# Substitutions in a minibinder against NrdR

The target is the transcriptional repressor NrdR from Latilactobacillus sakei subsp. sakei.

Target sequence: MLCPHCHQNSSRVIDSRPTDEGRVIRRRRECENCQFRFTTFERVEQTPLLVIKKNGTREEFNRDKLLRGLIRAAEKRPVTMEQMTEIVDEVENKIRALGENEVSSQAVGEYVMAVLPGVDEIAYIRFASVYRQFKDMNVFMAELQEMMKKEKARDQD

Starting binder sequence: GKSREEIYAEIGIDLSGGHIRITKDMRDVLVEAYRRSKKFALQLTKVLAEILFPDPEERRKYKEEARKVYKEAGKEILKELLAQ

Computed backbone of the complex, before any changes:
Amino acid sequence: MLCPHCHQNSSRVIDSRPTDEGRVIRRRRECENCQFRFTTFERVEQTPLLVIKKNGTREEFNRDKLLRGLIRAAEKRPVTMEQMTEIVDEVENKIRALGENEVSSQAVGEYVMAVLPGVDEIAYIRFASVYRQFKDMNVFMAELQEMMKKEKARDQD
Amino acid sequence: GKSREEIYAEIGIDLSGGHIRITKDMRDVLVEAYRRSKKFALQLTKVLAEILFPDPEERRKYKEEARKVYKEAGKEILKELLAQ
Repeated sequence: MLCPHCHQNSSRVIDSRPTDEGRVIRRRRECENCQFRFTTFERVEQTPLLVIKKNGTREEFNRDKLLRGLIRAAEKRPVTMEQMTEIVDEVENKIRALGENEVSSQAVGEYVMAVLPGVDEIAYIRFASVYRQFKDMNVFMAELQEMMKKEKARDQD
Repeated sequence: GKSREEIYAEIGIDLSGGHIRITKDMRDVLVEAYRRSKKFALQLTKVLAEILFPDPEERRKYKEEARKVYKEAGKEILKELLAQ
């Protein structure tokens, strides 16, 4: 491992500990030439997940982009950053569990819309409106009507 | 394809004559929201106005029409309670 201070390739591991639920090994290292101490992280290499946009172009799945969409949808709603991060984690896990290296942007949105109503119905409605666009307004209205029926039926049972 | 008036009519909003009127499908959604709670219904109305109407004047008209729906819903709920 190249030392970041003196650039000699000679270091010893002082300490190793698993982090991130065992997915990452955090190591403290000391350079044998200059005694500079530094930290490295070791993890399994993951193939990037590609999102296929409506126009056919591909971009890498971006957790921060999805999170920003949730933040906008949950504006002024009692939804915590922790709750939004958990939604992003759940969506990513579901997509990666499919075993494919590519997923449509439409499929990503559908996974979010499956989870979000259980967290905040108003945030769901706002997210769905952006995701469905105006030409899908009949679909949006049908989903809204169905959401109201489900809550009514559960309250009566 | 469809005109703005046709799209909105399909979801229960009549835009004819330069007015905004709430018809059956939208009215039913707002009534069910009101039956859950007044607070939820007001939150839903605000969000729907923002989604449906980029123009602030149209948003105000939609909210006024929704308030009329909620006033009628309150009368119907009271009638149902007195009939028990």

Nothing here comes from a binding experiment; every structure and outcome is a prediction.

1. With tyrosine in place of Ile51 and lysine in place of Glu57, the binder ranks about level with the starting design, which remains the baseline. Ile51, in helix 3, rests against the target's Ser129. The larger tyrosine keeps that contact, reaches target residues Arg132, Met137 and Phe140, and hydrogen-bonds to the backbone of Gln133. Contacts also shift elsewhere, and the loss of the salt bridge from binder Glu50 to target Arg126 may offset the gains. Position 57, in helix 4, makes no lasting target contact with either side chain.

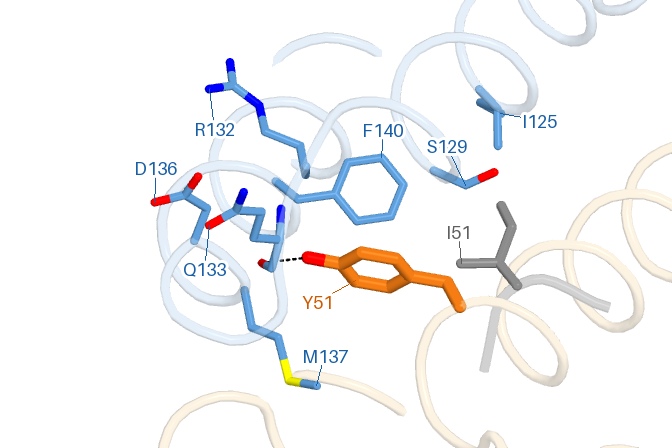
Tyrosine in place of Ile51 near target Ser129, Arg132, Gln133, Met137 and Phe140, with the old side chain gray, the new one orange and target residues blue. Dashes in these pictures mark polar contacts in a single prediction; the text counts only contacts that most of the models share.

2. Phenylalanine in place of Arg36 is strongly disfavored by the calculation. From helix 2, the arginine forms a salt bridge with the target's Glu121, hydrogen-bonds to the backbone of Met147 and lies against Glu151. A phenyl ring supplies neither charge nor hydrogen-bond donors, which probably explains why this design cannot be placed reliably on the target.

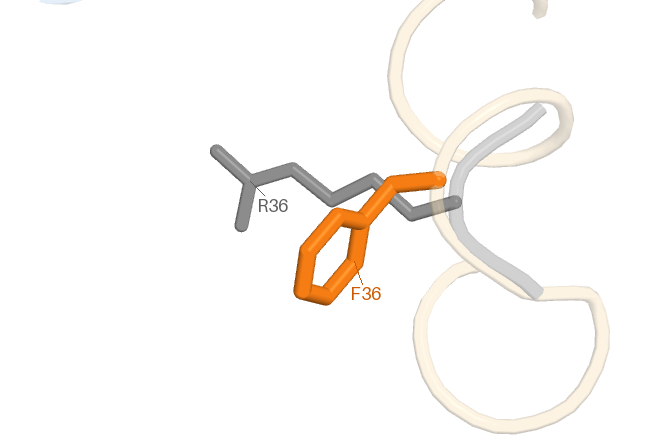
Phenylalanine in place of Arg36, with the old binder overlaid on the new pose and no target residue near enough to draw.

3. A design with methionine in place of Ala33 and tyrosine in place of Leu44 ranks lower. In the baseline, Ala33 of helix 2 only grazes target Met148, while Leu44 of helix 3 lightly brushes target Ile122, Ile125, Leu144 and Met148. The variant has no well-defined binding position. There may be too little room for the larger side chains, but their effects cannot be separated.

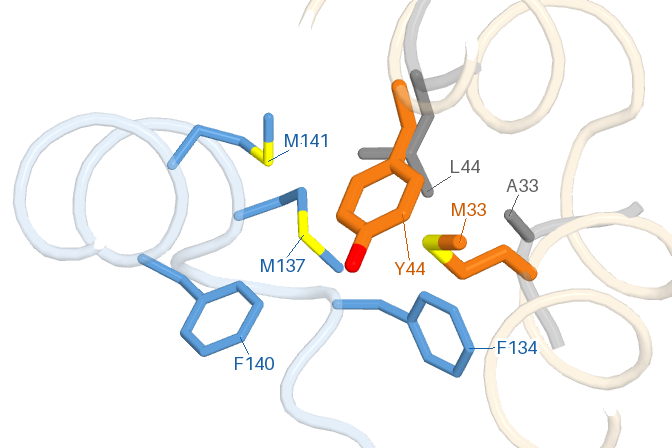
Tyrosine in place of Leu44 and methionine in place of Ala33, with the old binder overlaid on the new pose beside target Phe134, Met137, Phe140 and Met141.

4. The modelled interface deteriorates with lysine in place of Phe40. This helix 3 ring sits against the target's Ile122 and Met148, and with lysine the binder's placement becomes uncertain. A flexible, charged side chain is probably a poor cover for those two nonpolar residues.

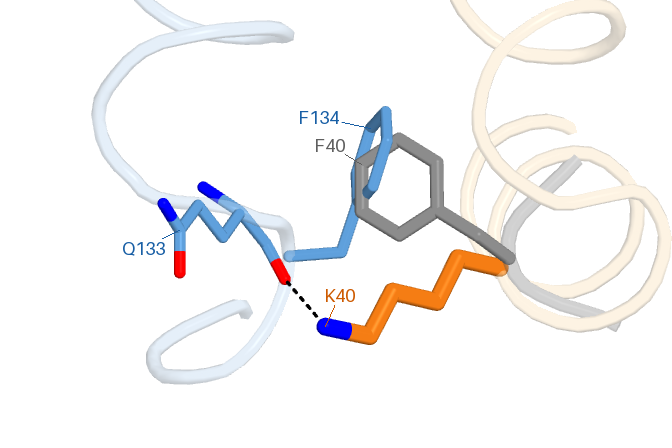
Lysine in place of Phe40, with the old binder overlaid on the new pose beside target Gln133 and Phe134.

5. Isoleucine in place of Met26, together with valine in place of Ala33, is computed to be unfavorable. Both positions lie in helix 2, where Met26 contacts target Met141 and Ala33 is just within reach of target Met148. The new design gives no dependable model of the complex. Both replacements branch close to the backbone, which can be awkward in a helix, though neither can be singled out.

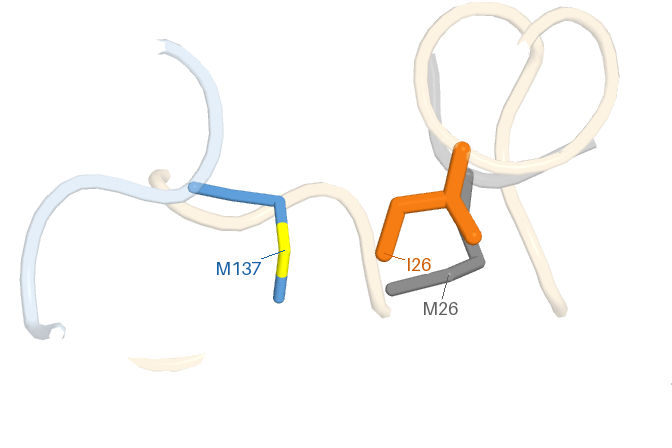
Isoleucine in place of Met26, with the old binder overlaid on the new pose beside target Met137.

6. The design carrying tyrosine in place of Gln43 and valine in place of Leu52 is inferior by the score. In the baseline's helix 3, Gln43 hydrogen-bonds to target Arg77 and touches target Ile122, while Leu52 meets target Met137. The variant's contacts are too uncertain to describe. A bulky ring beside the arginine, a shorter reach toward the methionine, or both could be responsible.

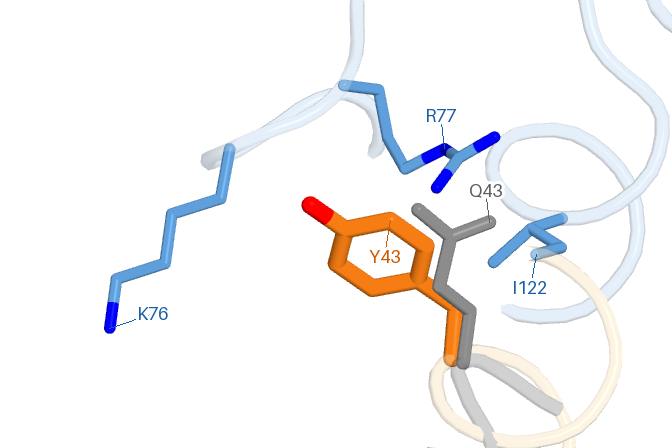
Tyrosine in place of Gln43, with target Lys76, Arg77 and Ile122.

7. Arginine in place of both Ile11 and Phe40 is disfavored. Ile11, in helix 1, covers the target's Met137 and Met141, and Phe40 covers its Ile122 and Met148. With charges at both nonpolar sites, no clear binding arrangement emerges. This agrees with the lysine result in design 4, but leaves the separate cost at position 11 unknown.

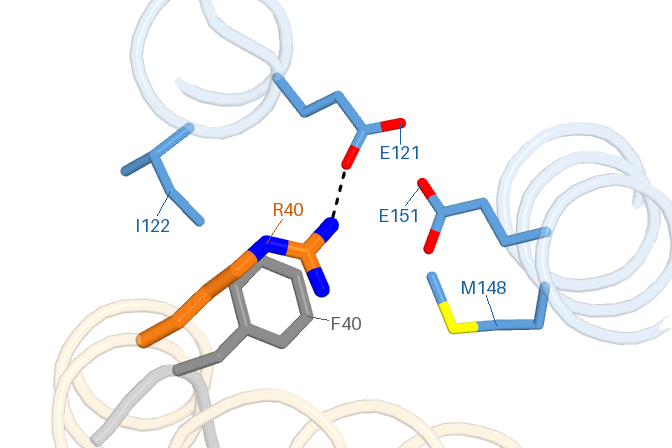
Arginine in place of Phe40, with target Glu121, Ile122, Met148 and Glu151.

8. Leucine in place of Met26 and glutamate in place of Gln43 leave the ranking essentially unchanged, so neither is kept. Leucine contacts target Met141 as methionine does. Glutamate stays against target Ile122 and turns the hydrogen bond with target Arg77 into a salt bridge. Elsewhere, binder Val29 gains contact with target Met148, while binder Glu10 loses its hydrogen bond to target Asn138. In this combination, the new charge pair brings no net benefit.

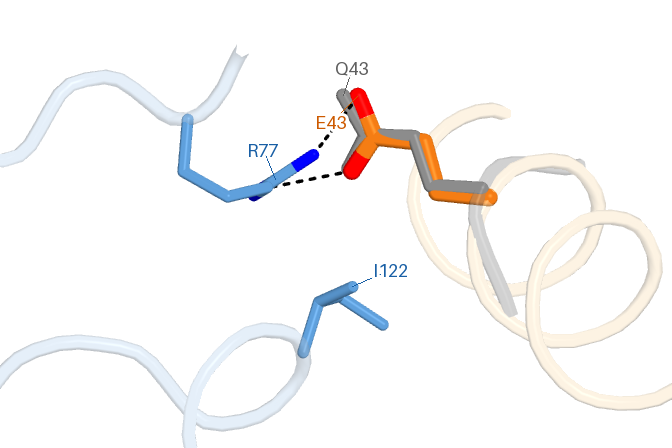
Glutamate in place of Gln43, with target Arg77 and Ile122.

9. With proline in place of Asp25 and leucine in place of Met26, the design ranks far lower. Asp25, in helix 2, only skims target Met141 and Gln145, and Met26 leans on the same Met141. The variant has no reliable position on the target. Since the leucine is tolerated in design 8, suspicion falls on proline, which lacks the backbone amide hydrogen used in helical bonding, although it is not tested alone.

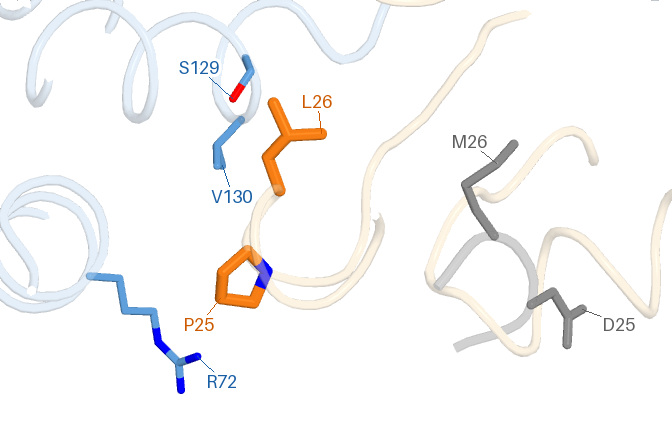
Leucine in place of Met26 and proline in place of Asp25, with the old binder overlaid on the new pose beside target Arg72, Ser129 and Val130.

10. Aspartate in place of Gln43 is strongly favored by the calculation, and this design becomes the baseline. Where glutamine offers a hydrogen bond, aspartate both packs against target Arg77 and forms a salt bridge with it, while still touching target Ile122. Binder Leu44 now settles against Ile122 too, and binder Ile51 gains target Ile125 and Phe140. Glutamate supplies the same charge in design 8 without a net gain, so the shorter side chain may matter, perhaps by letting helix 3 sit more snugly.

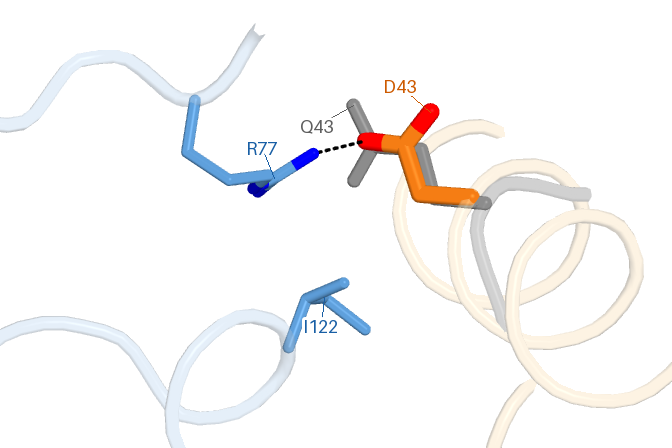
Aspartate in place of Gln43, with target Arg77 and Ile122.

11. With asparagine in place of Ile51, the modelled interface deteriorates sharply. Isoleucine contacts the target's Ile125, Ser129 and Phe140. Asparagine hydrogen-bonds to Ser129 and touches target Phe134, but gives up Ile125 and Phe140. Among other shifts, binder Leu48 loses target Leu144. The hydrogen bond apparently cannot repay the lost nonpolar packing, a reading consistent with design 1, where tyrosine reaches Phe140 and is tolerated.

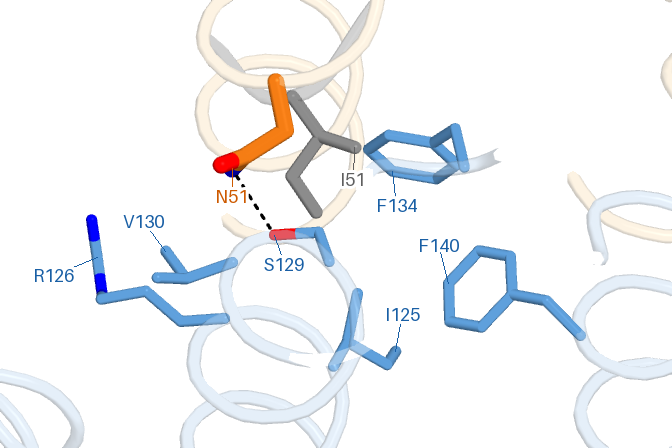
Asparagine in place of Ile51, with target Ile125, Ser129, Phe134 and Phe140.

12. Threonine in place of Asp25 and tryptophan in place of Leu44 are together computed to be highly unfavorable. Asp25 has only glancing contact with target Met141 and Gln145, whereas Leu44 fits against target Ile122. The calculation cannot settle on a placement for the variant. As in design 3, a large aromatic residue at position 44 may crowd the interface, but each case includes a second substitution.

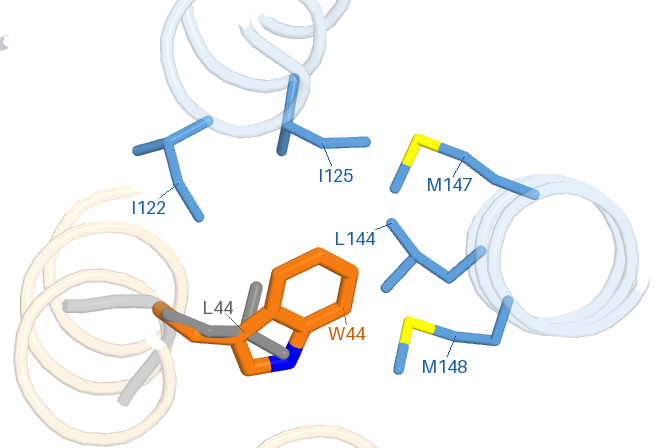
Tryptophan in place of Leu44, with target Ile122, Ile125, Leu144, Met147 and Met148.

13. A design with valine in place of Ile11 and glutamate in place of Lys46 ranks higher, and both substitutions enter the baseline. The smaller valine retains the contacts with target Met137 and Met141. Neighboring binder Glu10 now touches Met137, though it also approaches the like charge of target Asp136. Position 46, in helix 3, has no persistent target contact before or after. Lys46 lies near target Lys76 in the starting design, so reduced repulsion is possible, but the contacts do not clearly explain the gain.

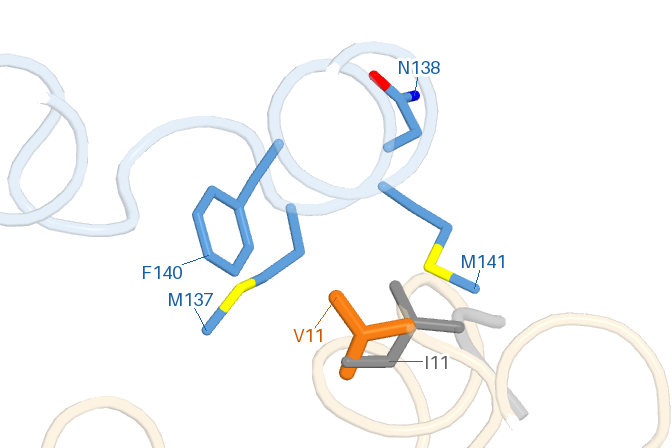
Valine in place of Ile11, with target Met137, Asn138, Phe140 and Met141.

14. Tryptophan in place of Phe40 is slightly inferior by the score and is not retained. Either ring covers target Ile122 and Met148. With tryptophan, binder Glu32 gains packing against target Lys152, but binder Ile51 loses target Ile125. The site seems to accept another aromatic residue more readily than a positive charge, though the extra bulk may nudge helix 3.

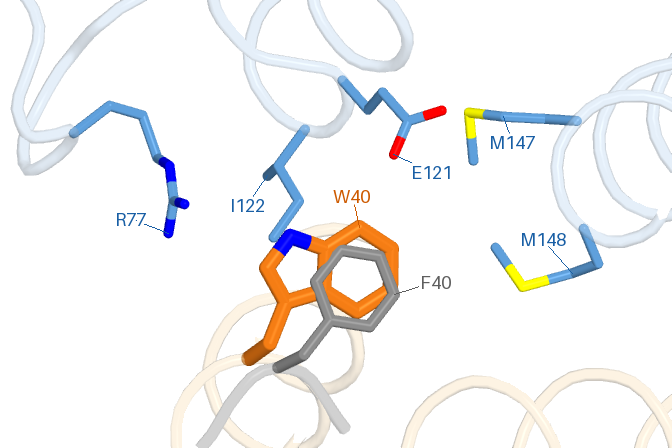
Tryptophan in place of Phe40, with target Arg77, Glu121, Ile122, Met147 and Met148.

15. With leucine in place of Ile7 and alanine in place of Val47, the modelled interface improves slightly, giving a new baseline. In helix 1, leucine preserves the contact with target Met137, and binder Tyr8 gains contact with that methionine. In helix 3, valine touches target Ile122 and Arg126, while alanine keeps only Arg126. Both new residues generally suit helices better than those they replace, which may contribute, but the small gain cannot be assigned to either.

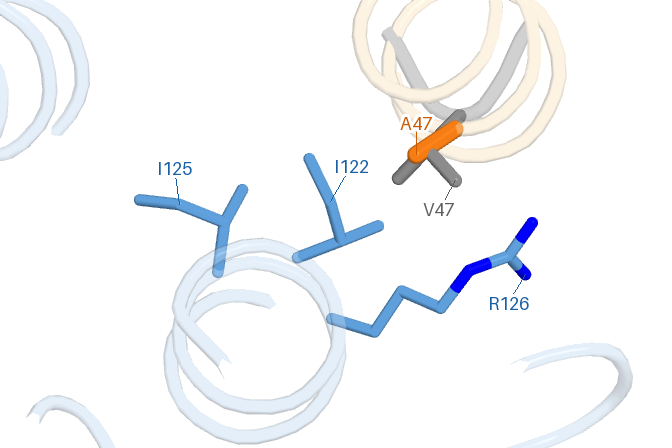
Alanine in place of Val47, with target Ile122, Ile125 and Arg126.

16. Glutamine in place of Asp43, combined with phenylalanine in place of Leu48, ranks far lower. In the baseline's helix 3, Asp43 pairs with target Arg77 and touches target Ile122, and Leu48 nestles against target Phe140 and Leu144. The variant yields no trustworthy complex. Undoing the substitution of design 10 probably accounts for some of the loss. Because the starting design is placed clearly with Gln43, crowding by the new ring may also contribute.

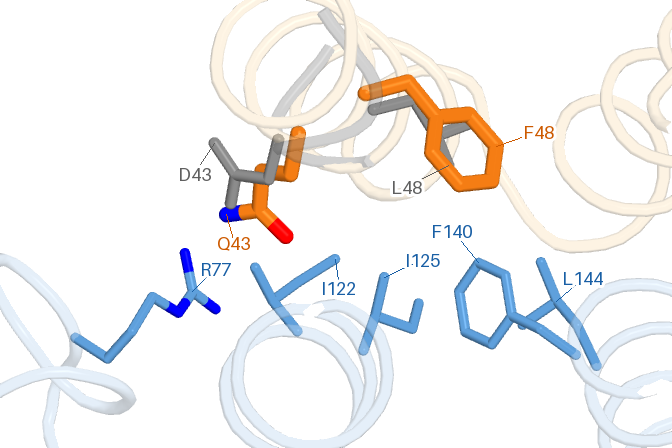
Phenylalanine in place of Leu48 and glutamine in place of Asp43, with target Arg77, Ile122, Ile125, Phe140 and Leu144.

Design 15 is the best overall, ranking far higher than the start with a confidently predicted interface. It carries leucine in place of Ile7, valine in place of Ile11, aspartate in place of Gln43, glutamate in place of Lys46 and alanine in place of Val47.

Final binder sequence: GKSREELYAEVGIDLSGGHIRITKDMRDVLVEAYRRSKKFALDLTEALAEILFPDPEERRKYKEEARKVYKEAGKEILKELLAQ

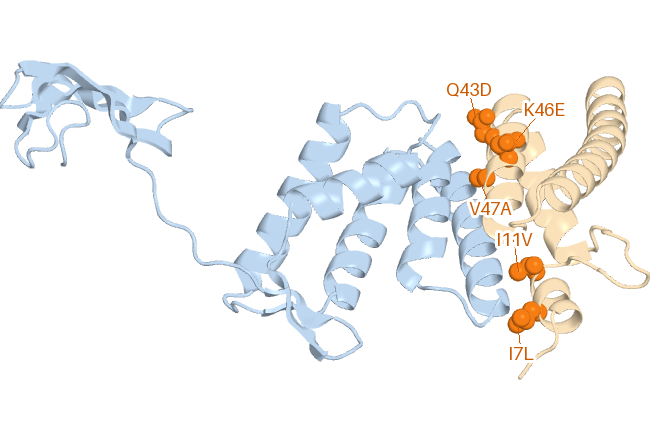
The whole final complex, with the target pale blue, the binder pale orange and the side chains that differ from the start as orange spheres.

Against NrdR, the predictions favor a closely fitted nonpolar face supported by complementary charges. Binder positions 7, 8, 11, 26 and 52 cover the target's Met137 and Met141. Phenylalanine at 40, leucines at 44 and 48, and isoleucine at 51 cover its Ile122, Ile125, Phe140, Leu144 and Met148. The best-supported charge preferences are a short acidic side chain at 43, facing target Arg77, and arginine at 36, facing target Glu121. Binder Glu32 and Glu50 add modelled salt bridges to target Lys152 and Arg126, although neither is varied.

Single substitutions argue against phenylalanine at 36, lysine at 40 and a small polar residue at 51, and mildly against tryptophan at 40. With less certainty, because the evidence comes from pairs, the predictions also favor avoiding aromatic bulk at 43, 44 and 48, larger residues at 33, and proline at 25.